# Side-chain changes in a nanobody directed at a Marivivens rhodanese-like protein

The site on this target, a rhodanese-like domain-containing protein from Marivivens, posed a mixed chemical problem. Greasy side chains lay among charged groups and exposed backbone, so a binder had to cover the former without depriving the latter of hydrogen bonds. All structures and binding outcomes described here were computed, and none was measured.

Target sequence: MFQMLRSAMTPAAPANRVTVQDAIAKSKTDEVVVIDVRDISEIKASGMAEGAVHVPLATLQMKANPSSPECLDVFKSGKPVAVYCAAGGRAGMAVQALQGFGYDAHNIGGFGHWAQAGGPVRR

Starting nanobody (VHH): QVQLQESGGGLVQPGGSLRLSCAASGSISKYAKMGWYRQAPGKQREPVAISLGVFTTMYAEPVKGRFTISRDNAQNKVYLQMNSLKPEDTAVYYCWLFVFRTKTESWGQGTQVTVSS

A model of the two together, with the target as the first chain:
Amino acid sequence: MFQMLRSAMTPAAPANRVTVQDAIAKSKTDEVVVIDVRDISEIKASGMAEGAVHVPLATLQMKANPSSPECLDVFKSGKPVAVYCAAGGRAGMAVQALQGFGYDAHNIGGFGHWAQAGGPVRR
Amino acid sequence: QVQLQESGGGLVQPGGSLRLSCAASGSISKYAKMGWYRQAPGKQREPVAISLGVFTTMYAEPVKGRFTISRDNAQNKVYLQMNSLKPEDTAVYYCWLFVFRTKTESWGQGTQVTVSS
Repeated sequence: MFQMLRSAMTPAAPANRVTVQDAIAKSKTDEVVVIDVRDISEIKASGMAEGAVHVPLATLQMKANPSSPECLDVFKSGKPVAVYCAAGGRAGMAVQALQGFGYDAHNIGGFGHWAQAGGPVRR
Repeated sequence: QVQLQESGGGLVQPGGSLRLSCAASGSISKYAKMGWYRQAPGKQREPVAISLGVFTTMYAEPVKGRFTISRDNAQNKVYLQMNSLKPEDTAVYYCWLFVFRTKTESWGQGTQVTVSS
């Protein structure tokens, strides 16, 4: 079994982070996995990023853990993961958990940031 | 089936620098996790620096700010630049590769780094 991150490790402070603009561009070329960690009621109210996968924060341990039989196939490539919620708080918690599993995970803020940056939306 | 070979280890004085290289024998996905572990005598093998793929690199606290991991996917290599070396950095350094889809690990044979006056 892979034993990555047994010791406490922290991200470097380098400049190369995935912004919301980067996530929009890379989503179009299938180079990033975008996840929406909001509740279903929020998605019904606003829609969600086109092409994103809905993974409510409470389900993350089951759906993104590589050791879980419930791990979604979209995570198994190891592509960068861009996470948003309503305002960024839940996305930050999700990123910490995803980094603990070894994902290249990034907080891109809230759904409003995605939409304001011109990201495609679906209902 | 991917084989990893380290090079660049050696003896260096405290405060010195070394650059480790790791060559892979096959294609490596840019999304594969790659990095460096080390094992000092009598201690467990521990992670040092890990590239999670395209953007994020992770460092153990004792090396943060002194060590830099980098990748060259065109040449199938990963590097560890080690600056401001301390006697505590003395260890065998191992190249490591992990592929999420297959859950497979690969390890190099190790290269000795010794930091001594």

Numbering ran sequentially along each chain rather than by an antibody scheme. All changes were made in the binder, and each variant was built from and compared with the best design so far, called the working design.

Round 1. The changes were Y to A at position 31 (CDR1) and E to S at position 105 (CDR3). Predicted binding was severely impaired. Y31 had rested against target loop residues G78, K79 and P80, and E105 against target M1. The variant could not be placed reliably on the target. Loss of the ring was a plausible cause, but the two changes were not separated.

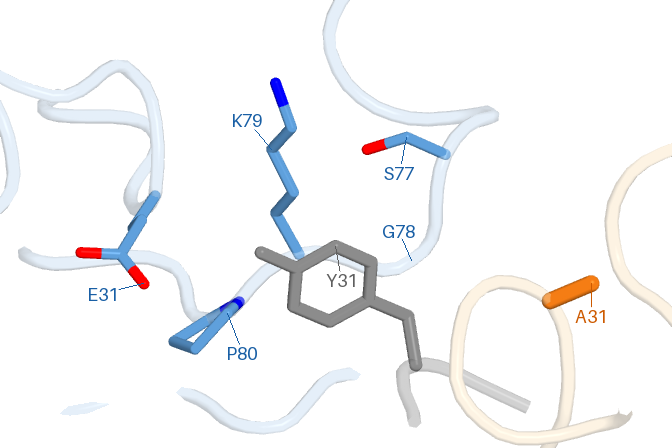
Y to A at position 31, overlaid on the earlier pose near target G78, K79 and P80, with the old side chain gray, the new one orange and target residues blue. Each close-up shows one of several predicted models, with close polar atoms joined by dashes; the text follows the consensus of the predictions, so the two can differ.

Round 2. Here Y to R at position 31 lowered predicted binding sharply, again with no dependable pose. This change came alone, suggesting that a flexible, charged chain could not replace tyrosine against target G78 to P80.

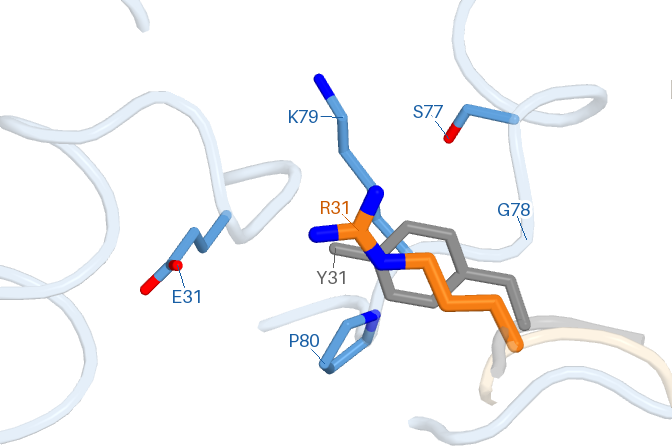
Y to R at position 31, with target E31, G78, K79 and P80.

Round 3. Swapping F to H at position 98 (CDR3) left a design predicted to bind about equally well. Both rings lay against target F2, so this contact appeared to tolerate a more polar ring. Small contact gains and losses elsewhere gave no net advantage, and the starting design was retained.

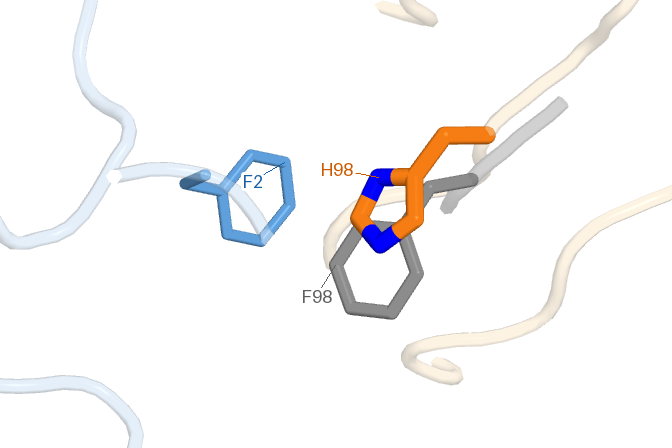
F to H at position 98, with target F2.

Round 4. With K to Q at position 33 (CDR1) and I to Q at position 50 (CDR2), predicted binding improved. K33 had hydrogen-bonded to the backbone of target G78, whereas Q33 bonded to target R6 and the G102 backbone. Q50 kept isoleucine's contact with target M9 and also bonded to R6. Neutral amides probably suited this arginine better than a like charge and a hydrocarbon did. The pair entered the working design.

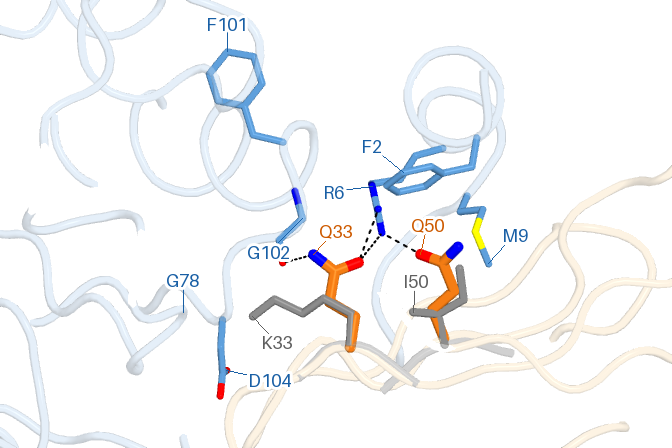
K to Q at position 33 and I to Q at position 50, with target R6, M9, G78 and G102.

Round 5. Here Y to Q at position 31 and M to V at position 58 (CDR2) greatly lowered predicted binding. No trustworthy pose emerged. Besides removing the tyrosine, the pair shortened a side chain that had lain along target M9, T10 and P11, and either loss could have contributed.

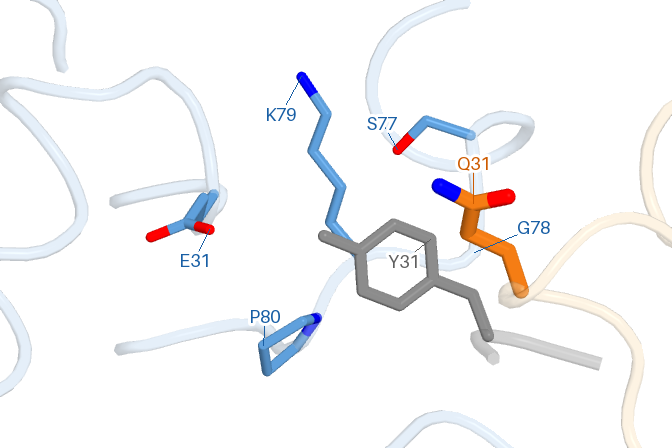
Y to Q at position 31, with target G78, K79 and P80.

Round 6. Swapping F to Y at position 55 (CDR2) and F to Q at position 100 (CDR3) gave a stronger predicted binder. Y55 kept the ring contacts with target V18, P80, D104 and H106, lost one with R17, and added a hydrogen bond to K26. F100 had touched target P66, K76, G78, G102 and Y103, while Q100 touched only G78. The new hydrogen bond offered a possible explanation, though neither change was tested alone. Both were carried forward.

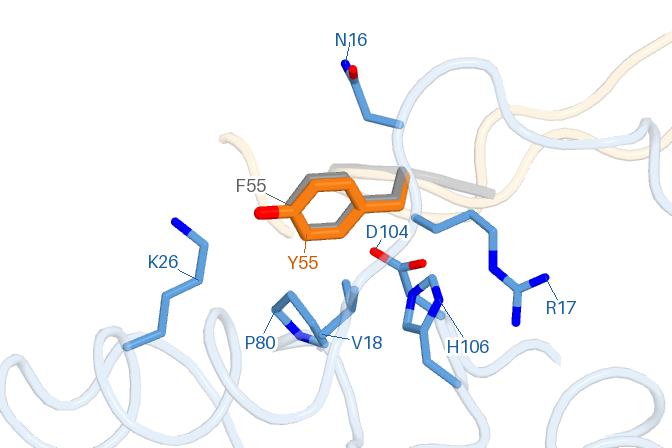
F to Y at position 55, with target V18, K26, P80, D104 and H106.

Round 7. With T to R at position 56 (CDR2), predicted binding was severely impaired. T56 had hydrogen-bonded to target strand-edge residue D104 through both backbone and side chain, and the variant had no reliable pose. Although arginine complements aspartate in charge, it was probably too long for this close pairing.

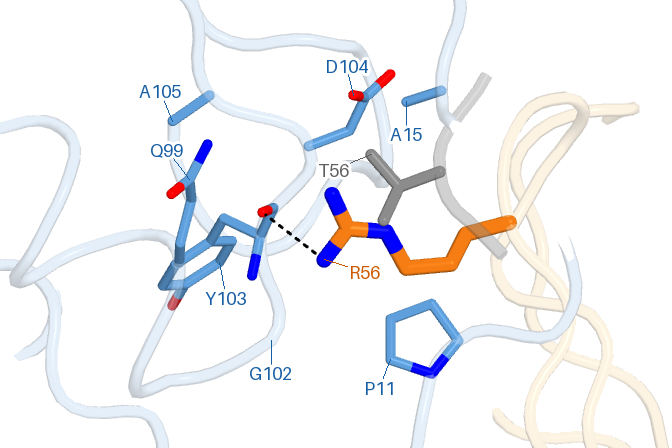
T to R at position 56, with target Q99, Y103 and D104.

Round 8. Here Y to F at position 31 and Y to W at position 55 lowered predicted binding steeply. F31 kept the contacts with target G78 to P80 and added E31. W55 reached target V32 and A82 and hydrogen-bonded to D22 instead of K26, while binder L52 lost target G102 and Y103. The larger ring may have shifted CDR2, although the missing hydroxyl at position 31 could also have mattered.

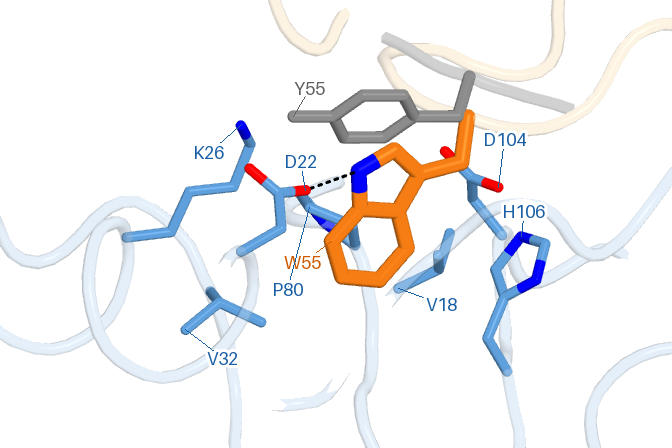
Y to W at position 55, with target V18, D22, K26, V32 and P80.

Round 9. Swapping W to T at position 96 and R to T at position 101, both in CDR3, left a weaker predicted binder. W96 had only grazed target F2 and R6, and T96 made no lasting contact. R101 had formed a salt bridge with target D73 and a backbone hydrogen bond with K76, whereas T101 merely brushed K76 and S77. The bond from binder Q50 to target R6 also disappeared, so the lost salt bridge was only one candidate cause.

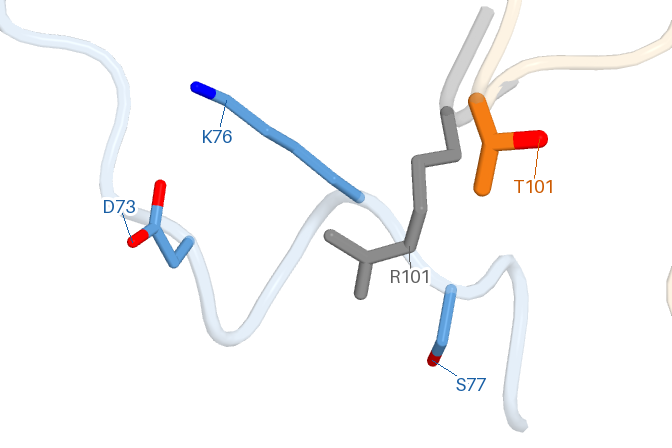
R to T at position 101, with target D73, K76 and S77.

Round 10. With L to S at position 52 (CDR2), predicted binding was impaired. Leucine had fitted against target R6, G102 and Y103, while serine scarcely reached G102, Y103 and D104. A small polar side chain apparently left this space underfilled.

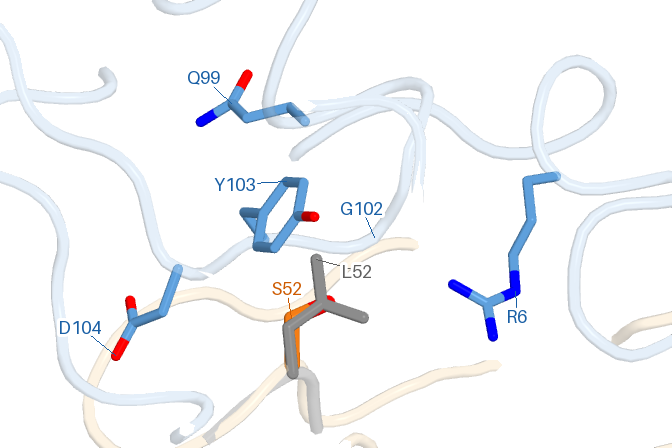
L to S at position 52, with target R6, G102, Y103 and D104.

Round 11. Here Q to K at position 33 and Y to F at position 55, both reversions, greatly lowered predicted binding. K33 still bonded to the target G102 backbone, but neither it nor binder Q50 bonded to target R6. F55 touched target K26 without hydrogen-bonding to it. The result was consistent with these polar contacts mattering, but did not apportion the loss.

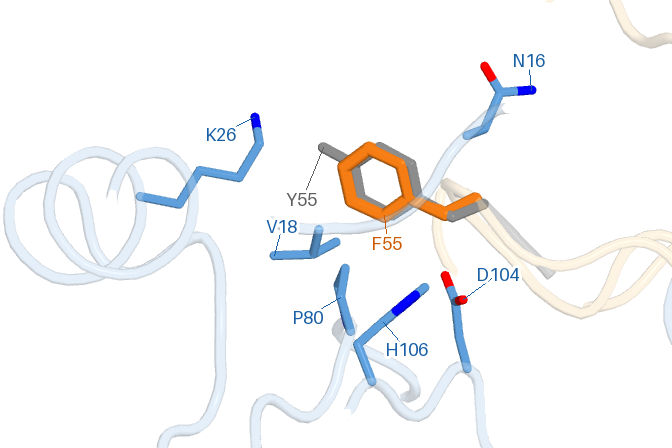
Y to F at position 55, with target V18, K26, P80, D104 and H106.

Round 12. Swapping T to W at position 57 (CDR2) gave a weaker predicted binder. The backbone hydrogen bond with target A12 gave way to glancing contacts with T10 to A12. Binder Q50 also lost its bond to target R6, and binder V54 its contact with P80, suggesting that the bulky ring disturbed the seating of CDR2.

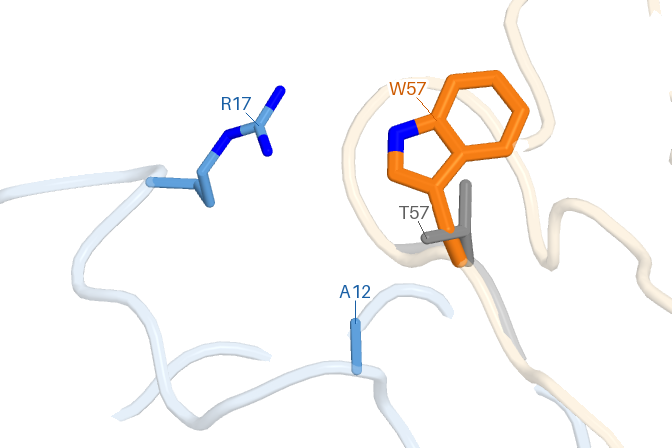
T to W at position 57, with target A12 and R17.

Round 13. With Y to W at position 31 and T to Y at position 56, predicted binding was severely impaired. W31 still covered target G78 to P80 and added E31. Y56 touched target P11, Q99 and D104 but lost threonine's hydrogen bonds to D104, and binder V54 lost its own. As in round 7, bulk at position 56 may have broken this pairing, although W31 could not be excluded.

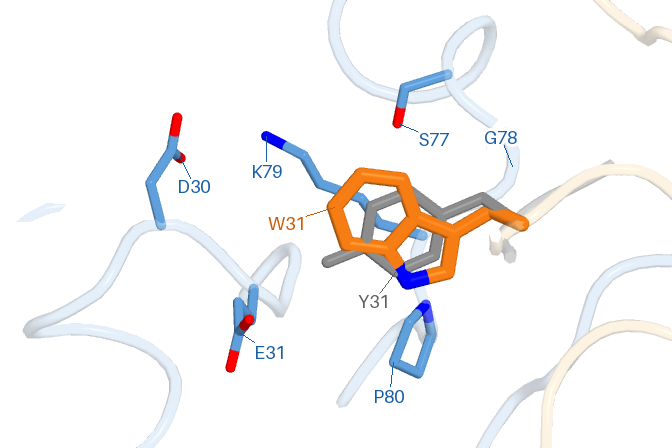
Y to W at position 31, with target E31, G78, K79 and P80.

Round 14. Here Q to L at position 50 lowered predicted binding sharply. Leucine kept the contact with target M9 but could not hydrogen-bond to R6, and binder L52 lost target Y103. This single change supported a role for the Q50 amide beyond filling space.

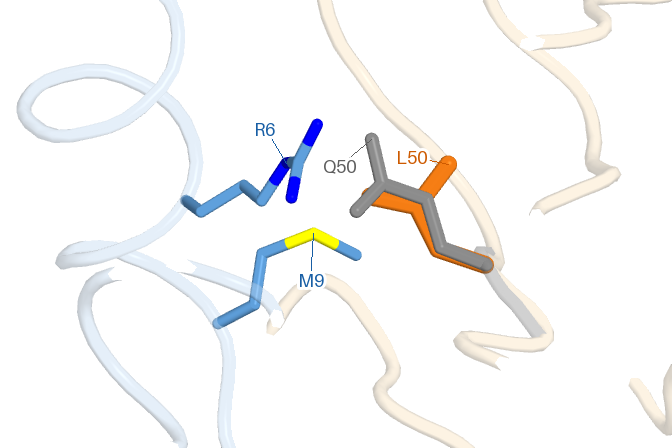
Q to L at position 50, with target R6 and M9.

Round 15. Swapping V to L at position 54 (CDR2) gave a stronger predicted binder. Both residues touched target P80 and made a backbone hydrogen bond to D104, and the salt bridge from binder K30 to target E31 was lost. The contacts therefore did not explain the gain, though leucine may have fitted the proline more closely. L54 joined the working design.

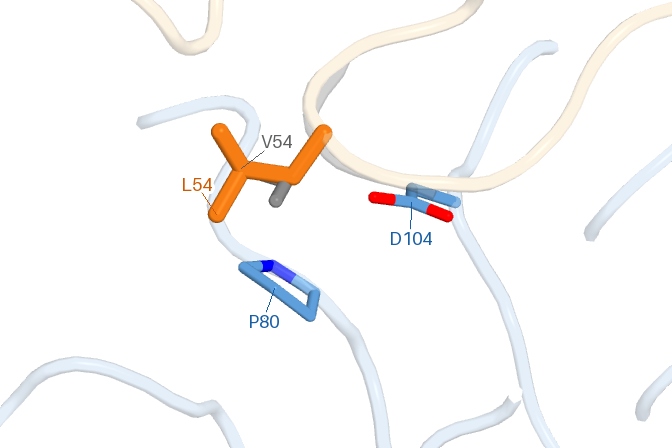
V to L at position 54, with target P80 and D104.

Round 16. With Y to Q at position 55 and Y to V at position 59 (CDR2), predicted binding was severely impaired. The variant had no credible pose. Y55 had spanned target V18, P80 and H106, while Y59 had touched target A12 and paired its backbone with T10. Losing either ring could have been responsible.

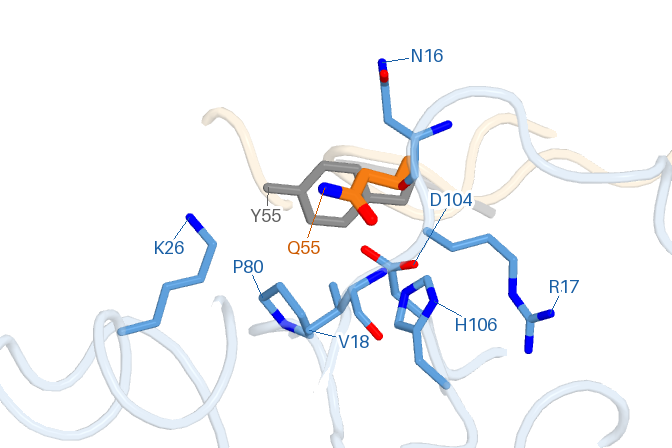
Y to Q at position 55, overlaid on the earlier pose near target V18, K26, P80 and H106.

Round 17. Here Q to W at position 50 and Y to S at position 55 lowered predicted binding steeply, leaving no reliable pose. The pair removed the amide that had bonded to target R6 and the ring whose hydroxyl had reached target K26. Their separate effects remained unresolved.

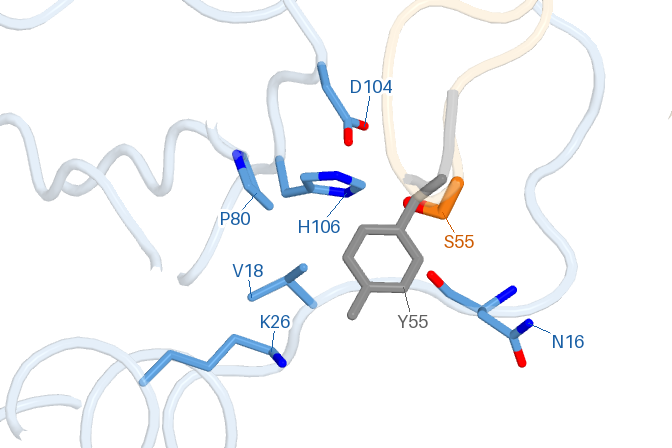
Y to S at position 55, overlaid on the earlier pose near target V18, K26, P80 and H106.

The best design overall was that of round 15, carrying Q33, Q50, L54, Y55 and Q100. It was predicted to bind far better than the starting nanobody, with a confidently modelled interface.

Final sequence: QVQLQESGGGLVQPGGSLRLSCAASGSISKYAQMGWYRQAPGKQREPVAQSLGLYTTMYAEPVKGRFTISRDNAQNKVYLQMNSLKPEDTAVYYCWLFVQRTKTESWGQGTQVTVSS

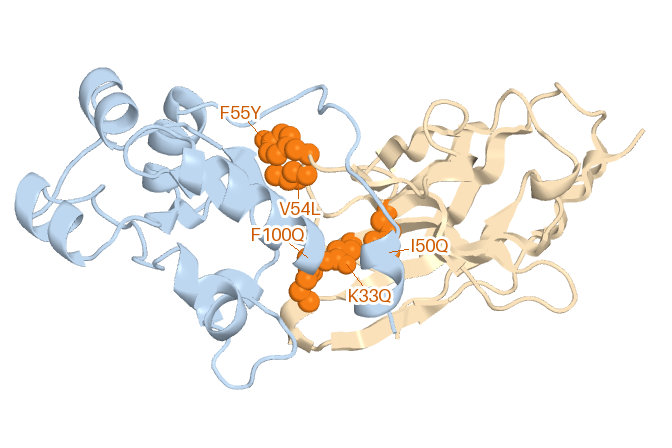
The final complex, with the target pale blue, the binder pale orange and side chains that differ from the start as orange spheres.

Taken together, the predictions favored an interface centered on CDR2. Its preferred side chains were glutamine at position 50 for target R6 and M9, leucine at 52 and 54 for target G102, Y103 and P80, and compact threonines at 56 and 57, where the binder paired with target D104 and A12. Tyrosine at 31 covered target G78 to P80, and every variant replacing it fared much worse. With less certainty, because they changed only in pairs, the predictions also favored glutamine at 33 for target R6, tyrosine at 55 for target K26 and its neighboring surface, and arginine at 101 for target D73. Position 98 tolerated histidine, and position 100 did not require a ring. The predictions argued against bulk at 56 or 57, a small polar residue at 52, and trading the hydrogen bonds to target R6 for purely hydrophobic contact.